# Side-chain swaps in a minibinder against a CopG family protein

This site on a bacterial ribbon-helix-helix protein of the CopG family poses a mixed chemical problem. A binder must cover nonpolar side chains spread along two helices and a connecting loop, while accommodating basic residues at one end and acidic residues toward the other. All structures here are models of the target–binder complex, and every outcome is predicted from them rather than measured.

Target sequence: MNVSIGERWETYVEALLKTGRYGSASEIVREGLRLVEEREAKLAALRETIDAAIAEDKWHTMEEVEAQLEADLDAWEAKAAKV

Starting 94-residue binder: MSMKEKRKIAKEFLKVQREGREKAKKILKKKGIDPTPANIVRVLLNEGGEGGPDVADFLPSLQDVLDAAAAKADDDDEDFLAKLKIFSKHSFKV

Modelled complex:
Amino acid sequence: MNVSIGERWETYVEALLKTGRYGSASEIVREGLRLVEEREAKLAALRETIDAAIAEDKWHTMEEVEAQLEADLDAWEAKAAKV
Amino acid sequence: MSMKEKRKIAKEFLKVQREGREKAKKILKKKGIDPTPANIVRVLLNEGGEGGPDVADFLPSLQDVLDAAAAKADDDDEDFLAKLKIFSKHSFKV
């Protein structure tokens, strides 16, 4: 597989190598791929959670969600003031 | 994290949710499909790219907000993070 990453990313990789924190461009790319893999796993988990909501079929309006979140924030603020 | 930070994160969370749902409603309207909550969510899940580029960033944007909250959270913020996760799967109609 041949990949061109463009001048911006080539310059960035060169700058990272100069820091001494990485031993090679290949090491930087592998770390980047590890982070992408982690990100993709989080997105898959989020998608699964949202898909389960379709099966549950219990729905609230956006207004109800906003109101509940604001009420929770107010409650947490009041608790923090006492503690 | 401070209450100011929690309110800022909550505001961005709601913005991502609202903007995504408005785009999904427009897509459904163009297709002549009833904008039920389930149909809106199916568009936002964007399986196989069916919702198109307008909604492609919804899940990534929502995850970005959740990650930002997690990065700033301490032990006292667990309830806040839990609520964001619960609300992440919702727009609802009761």

Each step alters the parent sequence, the best design so far. Swapped residues always belong to the binder, and their contact partners to the target.

## Step 1

Val41Gly, Gln63Leu, Ser91Val and Phe92Leu come together. Val41 rests on target Ile54 and Trp59, and Gln63 on Arg39, Lys42 and Leu43. In the binder's tail, Ser91 grazes the target loop, while Phe92 covers Trp59, His60 and Val65.

Predicted affinity holds about level, and the parent sequence stays. Gly41 gives up packing, but Val91 meets Trp59 and Leu92 spans His60 to Met62 and Val65, so gains may offset losses.

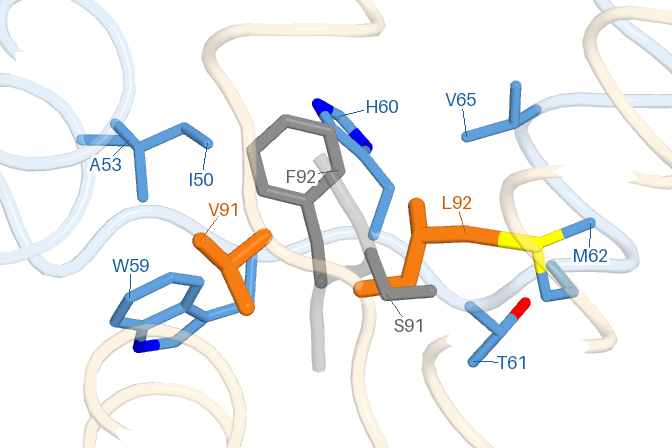
Phe92Leu and Ser91Val near target Trp59, His60 and Val65, with old side chains gray, new ones orange and target residues blue. Only one of the repeated predictions is pictured each time, with dashes for its possible hydrogen bonds; the text goes by what most predictions agree on, which may be fewer bonds.

## Step 2

Pro60Met, in helix 3, accompanies Phe92Leu. The Pro60 backbone hydrogen-bonds to target Arg39, and Phe92 lies against the target loop.

The variant comes out far behind in the prediction and is dropped. It cannot be placed reliably on the target, so contacts offer no explanation. Because step 1 tolerates Leu92, suspicion falls on losing the rigid proline.

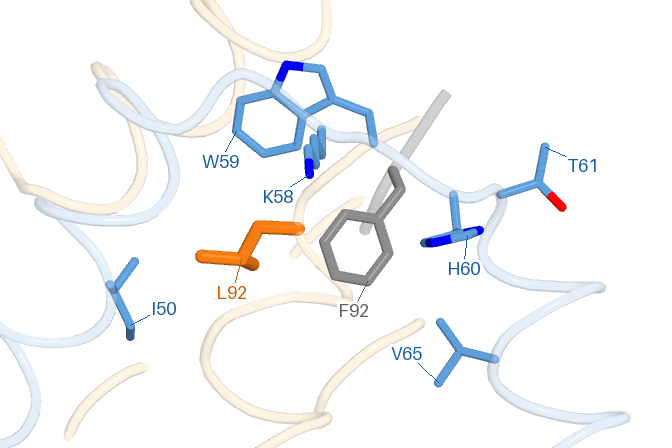
Phe92Leu, laid onto the earlier pose, near target Trp59, His60 and Val65.

## Step 3

Pro60Met now joins Lys83His, Ser91His and Phe92Asn. Lys83, in helix 4, forms a salt bridge with target Asp72 and leans on Trp76; the others start as described above.

Predicted affinity falls, leaving the parent sequence in place. Met60 contacts Arg39 and Leu43, His83 trades the salt bridge for a hydrogen bond, and His91 and Asn92 only skim the target. Lost charge pairing and tail packing may both contribute.

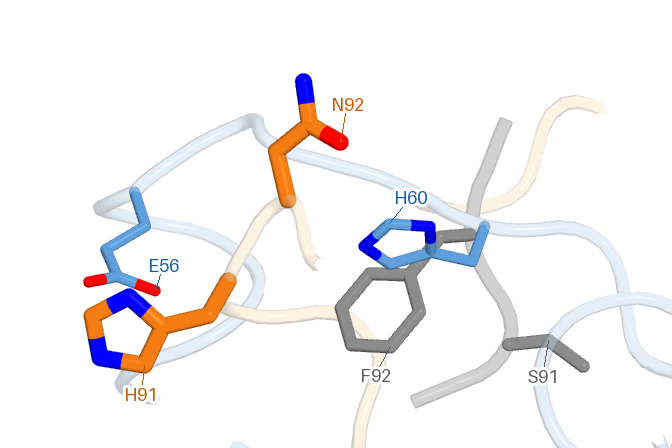
Phe92Asn and Ser91His near target Glu56 and His60, with the old binder laid onto the new pose.

## Step 4

Phe92Val and Val94Leu alter the tail, where Phe92 covers target Trp59, His60 and Val65 and Val94 has no stable partner.

The prediction is essentially unchanged, and neither swap is kept. Val92 retains His60 and Leu94 brushes Thr61, suggesting that an aromatic ring at binder position 92 is dispensable here.

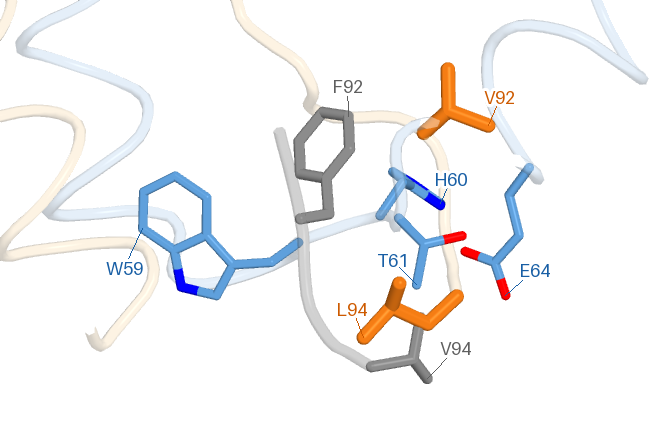
Phe92Val and Val94Leu near target Trp59, His60 and Thr61, with the old binder laid onto the new pose.

## Step 5

Gln63Leu and Asp64Asn change helix 3. Gln63 lies across target Arg39, Lys42 and Leu43, and Asp64 forms a salt bridge with Arg39.

Predicted affinity rises, and both swaps enter the parent sequence. Leu63 keeps the same partners, while Asn64 hydrogen-bonds to Arg39. Leucine plausibly suits Leu43 and the nonpolar stems of the basic residues, but it also appears in the neutral step 1 and cannot take sole credit.

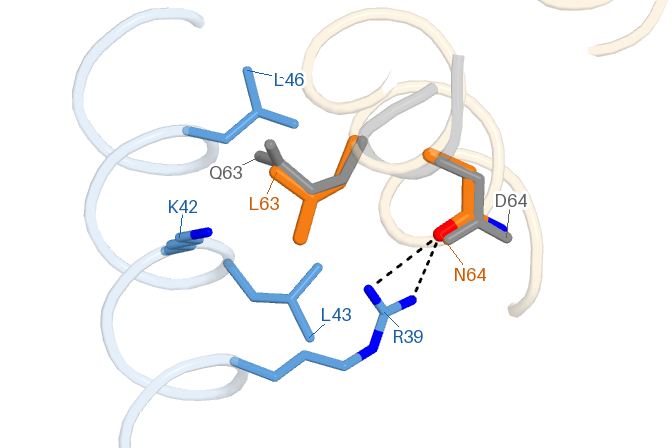
Gln63Leu and Asp64Asn beside target Arg39, Lys42 and Leu43.

## Step 6

Glu50Leu changes a loop residue with no lasting target contact. Phe87Tyr adds a hydroxyl to a helix 4 ring that touches target His60, Val65 and Gln68.

The pair is computed to be favorable and is carried forward. Tyr87 sits against Val65, Gln68 and Leu69 and hydrogen-bonds to Asp72. That bond may help, although Leu50, still without a partner, could act indirectly.

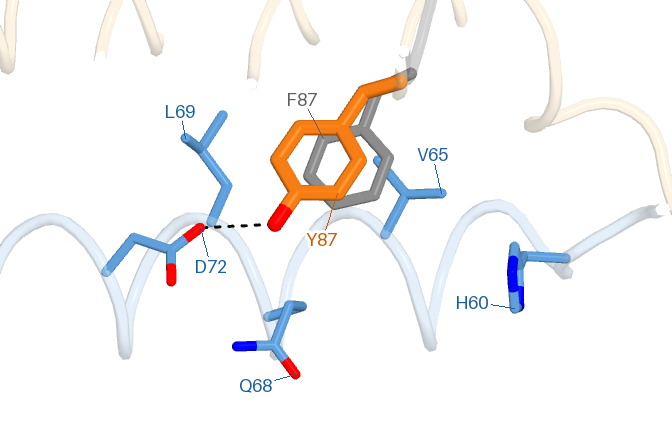
Phe87Tyr among target Val65, Gln68, Leu69 and Asp72.

## Step 7

Leu14Phe and Arg21Glu lie in helix 1. Both original residues touch target Met62, and Leu14 also meets Glu66 and Leu69.

The variant roughly ties in the prediction, so the parent sequence stands. Phe14 adds Val65 and Glu21 keeps Met62, but the binder's tail loses packing on Val65 and Trp59, perhaps canceling any benefit.

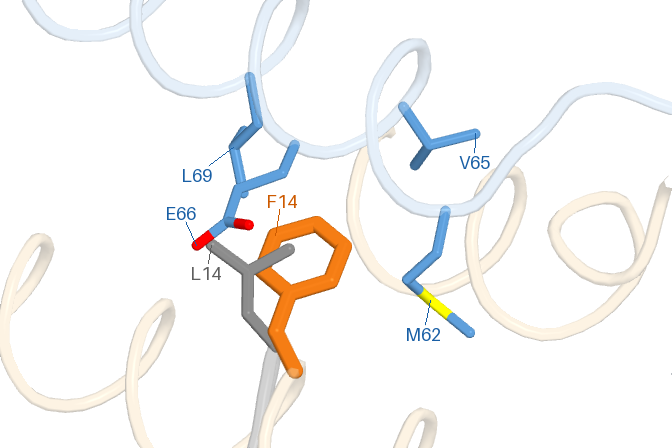
Leu14Phe facing target Met62, Val65, Glu66 and Leu69.

## Step 8

Lys83Leu is paired with Phe92Ile. Lys83 bridges to target Asp72 and touches Trp76; Phe92 now rests on Trp59 and shares a backbone hydrogen bond with His60.

This design is expected to be a weaker binder and is set aside. Leu83 contacts Leu69, Asp72 and Trp76, and Ile92 shifts to Thr61, Met62 and Val65. The new packing apparently fails to repay the lost salt bridge and backbone bond.

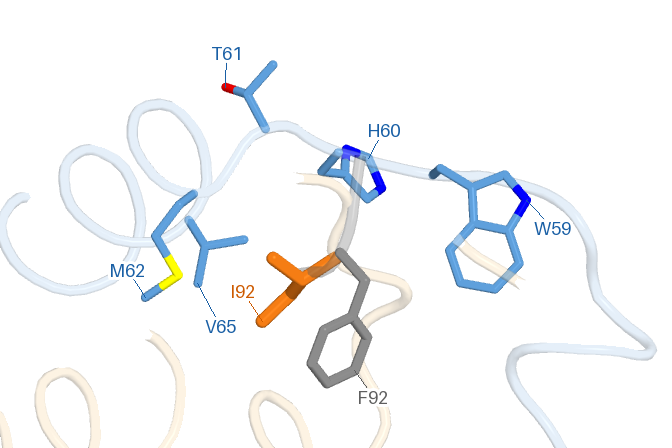
Phe92Ile near target Trp59, His60, Met62 and Val65.

## Step 9

Leu63Tyr and Tyr87Gln exchange side-chain types at two sites. Leu63 spans target Arg39, Lys42 and Leu43, while Tyr87 engages Val65, Gln68, Leu69 and Asp72.

The pair comes out behind in the prediction and is discarded. Tyr63 loses Arg39, and Gln87 keeps Val65 and hydrogen-bonds to Gln68 but releases Leu69 and Asp72. Reduced coverage at either site could be responsible.

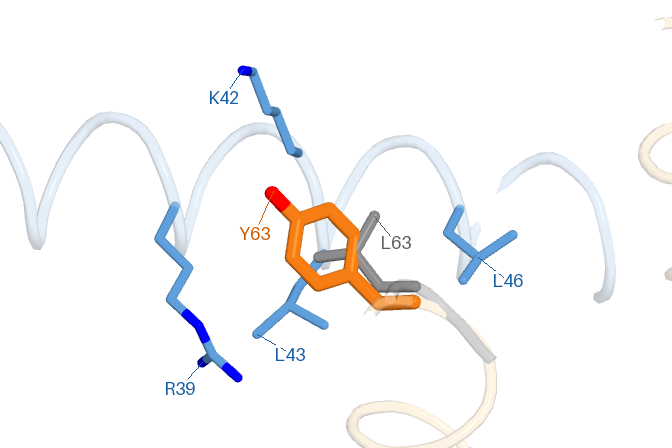
Leu63Tyr beside target Arg39, Lys42 and Leu43.

## Step 10

This step combines Arg18Phe, Arg21Met, Phe58Val and Lys93Arg. Arg18 forms a salt bridge with target Glu66, Arg21 touches Met62, Phe58 grazes Ile50, and Lys93 pairs backbones with His60.

Predicted affinity falls sharply, and nothing is retained. No dependable binding geometry emerges, so the cause is uncertain. Phenylalanine cannot replace the salt bridge, and shrinking Phe58 might disturb the binder's fold.

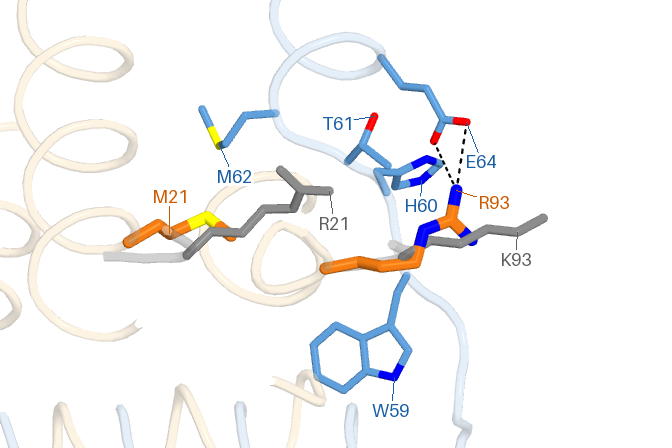
Lys93Arg and Arg21Met with target Trp59, His60, Thr61 and Met62.

## Step 11

Leu59Phe enlarges a helix 3 residue lying on target Leu46 and Arg47, while Phe80Val shrinks a helix 4 residue on Trp76.

The combination is computed to be unfavorable and is dropped. Phe59 adds Ile50 and Val80 still meets Trp76, but binder Leu45 loses Ile50. The larger ring may displace a neighbor, or valine may cover the tryptophan less well.

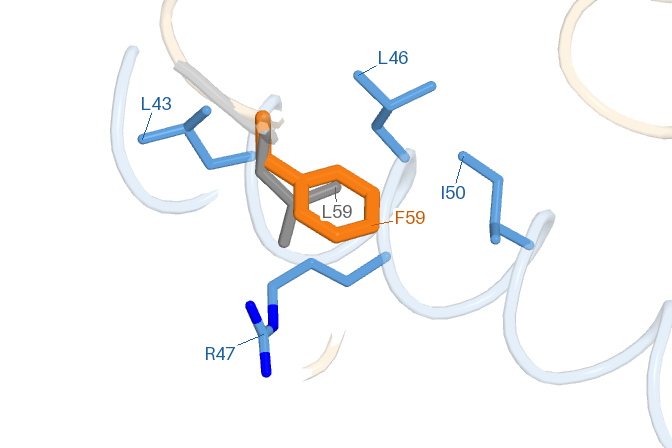
Leu59Phe near target Leu46, Arg47 and Ile50.

## Step 12

Arg21Lys and Asp79Met replace residues that touch target Met62 and Trp76, respectively.

Predicted affinity barely moves, and the parent sequence remains. Both replacements keep those partners, suggesting that these contacts tolerate varied chemistry.

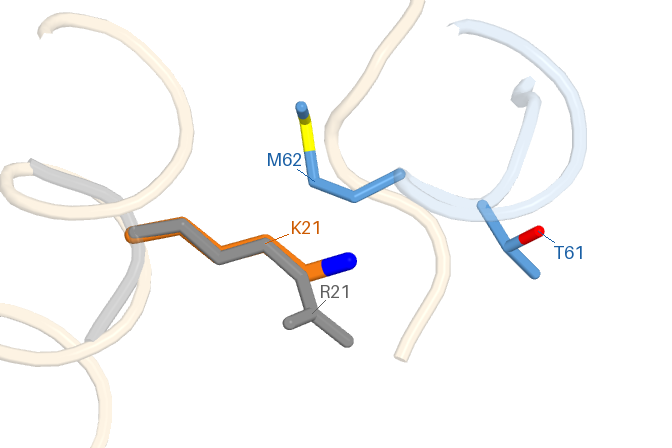
Arg21Lys beside target Thr61 and Met62.

## Step 13

Pro37Phe and Ala38Trp, in helix 2, accompany Pro60Thr and Lys89Ser. Pro37 touches target Trp59, Ala38 meets Ile54, and Pro60 now rests on Leu43. Lys89 lies along Thr49 and Ala53 and bridges to Glu56.

A much weaker binder is expected, and the set is rejected. Phe37 and Trp38 keep their partners, Thr60 makes only glancing contact, and Ser89 meets Thr49 and Ile50 without the salt bridge. Binder Val41 and Arg42 also lose packing, possibly because bulky neighbors lift helix 2.

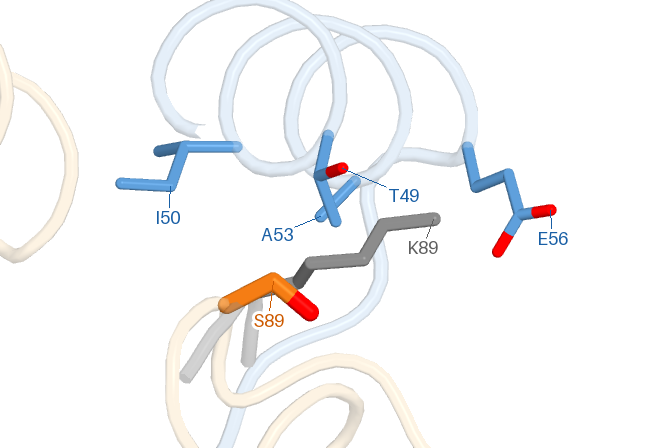
Lys89Ser near target Thr49, Ile50, Ala53 and Glu56.

## Step 14

Leu63Val shortens the side chain on target Arg39, Lys42 and Leu43, and Phe80Trp enlarges the ring on Trp76.

The prediction puts this variant far behind the parent sequence, which stays. Val63 exchanges Arg39 for Leu46, and Trp80 keeps Trp76 while binder Asp79 loses it. Valine's shorter reach and lower helix propensity, or crowding by tryptophan, could explain the drop.

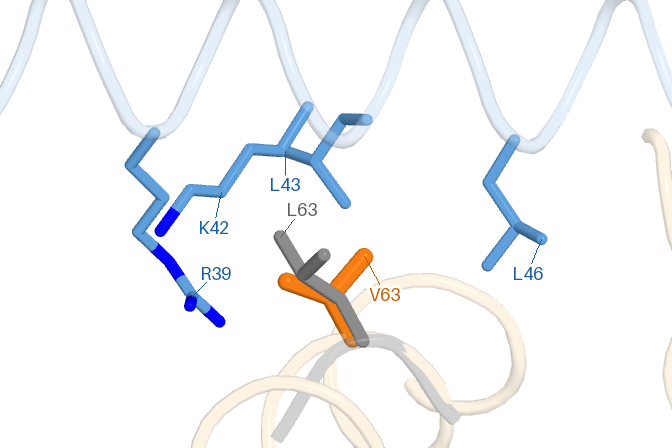
Leu63Val among target Arg39, Lys42, Leu43 and Leu46.

## Step 15

The swaps are Phe13Tyr, Phe58Ala, Pro60Ile and Leu84Met. Phe13 and Leu84 graze target Leu69, Phe58 grazes Ile50, and Pro60 sits on Leu43.

The set is computed to be strongly unfavorable and is not kept. Tyr13 and Ala58 lack stable partners, Ile60 moves to Arg39, and Met84 remains marginal. Helix 2 also loses packing on Ile54 and Asp51, hinting at a disturbed binder shape.

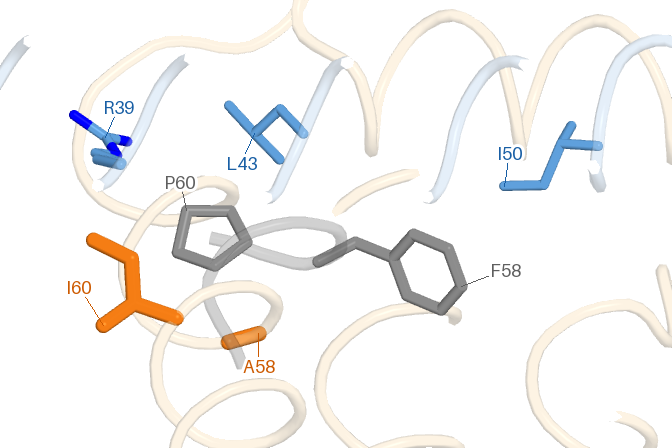
Pro60Ile and Phe58Ala near target Arg39, Leu43 and Ile50.

## Step 16

Gln17Leu, Asp74Gly, Ile86Tyr and Ser91Ala are made together. Gln17 touches target Met62 and Ser91 touches Val65, while binder Asp74 and Ile86 have no consistent partner.

This variant comes out ahead in the prediction and becomes the parent sequence. Tyr86 reaches Lys58 and His60, hydrogen-bonding to the latter, and Leu17 gives Met62 a nonpolar neighbor. Gly74 and Ala91 make little or no contact. Binder Tyr87 shifts toward His60, giving up Leu69 and its Asp72 bond. Fuller coverage of the target loop is a plausible cause, though no swap is isolated.

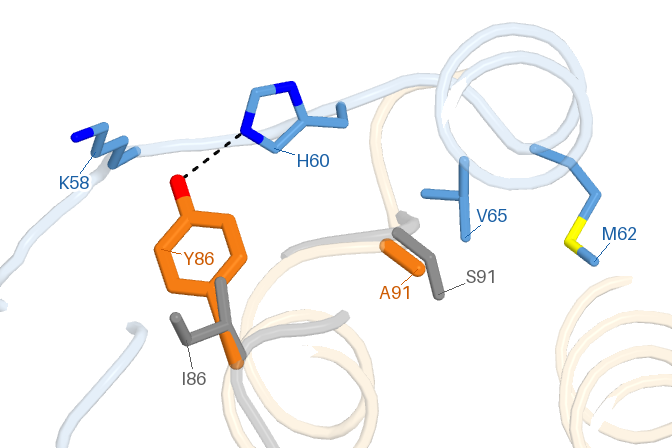
Ser91Ala and Ile86Tyr near target Lys58, His60 and Val65.

## Step 17

Leu45Pro joins Asp79Ala, Tyr86Gln and Lys93Ser. Leu45 covers target Arg47, Ile50 and Asp51, with a backbone hydrogen bond to Arg47. Asp79 touches Trp76, and Tyr86 and Lys93 hold the target loop.

Predicted affinity falls steeply, so the parent sequence is retained. Pro45 keeps only packing on Arg47 and Gln86 disengages, whereas Ala79 and Ser93 preserve their contacts. A proline disrupting helix 2 and the missing tyrosine are the likeliest causes.

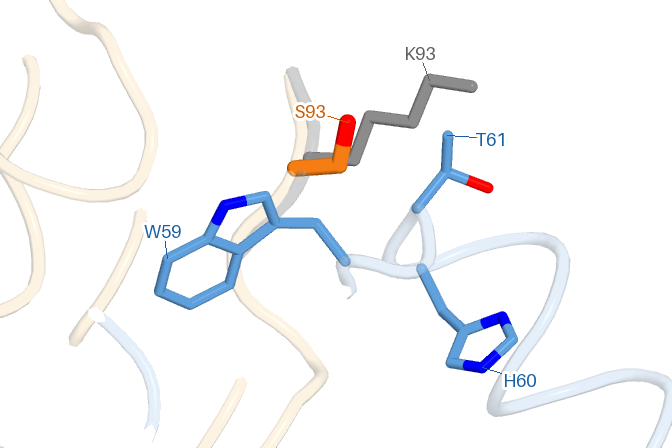
Lys93Ser beside target Trp59, His60 and Thr61.

## Step 18

Met3Asn comes with Leu62Val, Leu63Val and Asp79Gln. Met3 covers target Leu73, Trp76 and Glu77, Leu62 meets Leu46, Leu63 spans Arg39, Lys42 and Leu43, and Asp79 touches Trp76.

The result is expected to be a weaker binder and is dropped. Asn3 retains only Glu77, Val62 keeps Leu46, and Val63 again trades Arg39 for Leu46. Gln79 gains a hydrogen bond to Trp76, apparently too little to offset reduced nonpolar coverage.

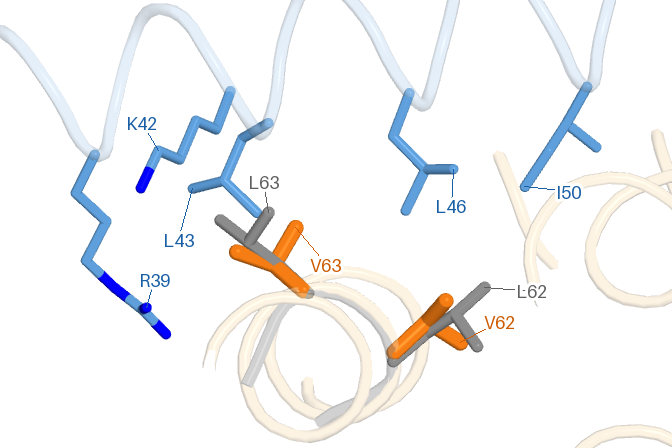
Leu63Val and Leu62Val near target Arg39, Lys42, Leu43 and Leu46.

## The final design and what the target favors

The best design is that of step 16, which comes out far ahead of the start in the prediction. It carries Gln17Leu, Glu50Leu, Gln63Leu, Asp64Asn, Asp74Gly, Ile86Tyr, Phe87Tyr and Ser91Ala.

Final sequence: MSMKEKRKIAKEFLKVLREGREKAKKILKKKGIDPTPANIVRVLLNEGGLGGPDVADFLPSLLNVLDAAAAKAGDDDEDFLAKLKYYSKHAFKV

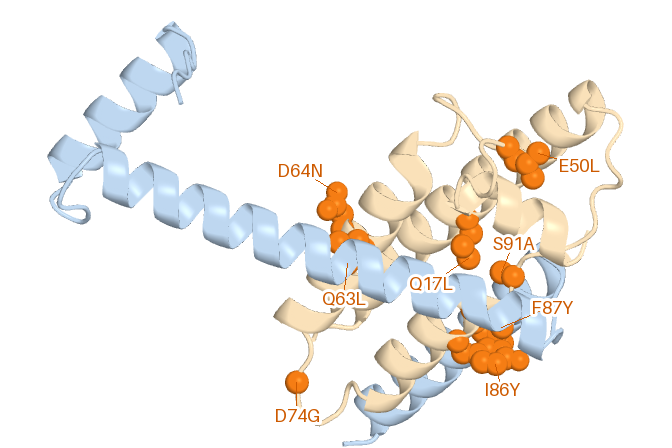
The final complex, with the target pale blue, the binder pale orange and side chains that differ from the start as orange spheres.

The predictions favor broad nonpolar coverage bordered by matched polar groups, although grouped swaps make each positional preference an inference. On the target's first helix, binder Leu45, Leu59, Pro60, Leu62 and Leu63 cover the strip around target Leu43, Leu46 and Ile50. Binder Asn64 and Asp67 provide polar partners for target Arg39 and Lys42.

At the target loop, the models favor tyrosines at binder positions 86 and 87 against His60, together with backbone hydrogen bonds from the tail. Compact binder residues at 37 and 38 appear to suit target Trp59 and Ile54. Along the second helix, binder Met3, Leu14, Leu17 and Phe80 cover the surface from target Met62 to Trp76. Positive charges at binder positions 7, 18, 83 and 89 pair with the target's acidic residues.

Binder positions 21 and 79 appear comparatively tolerant. The predictions disfavor every combination that replaces binder Pro60, shrinks Phe58, puts valine or tyrosine at 63 or proline at 45, or removes the charge of Arg18, Lys83 or Lys89.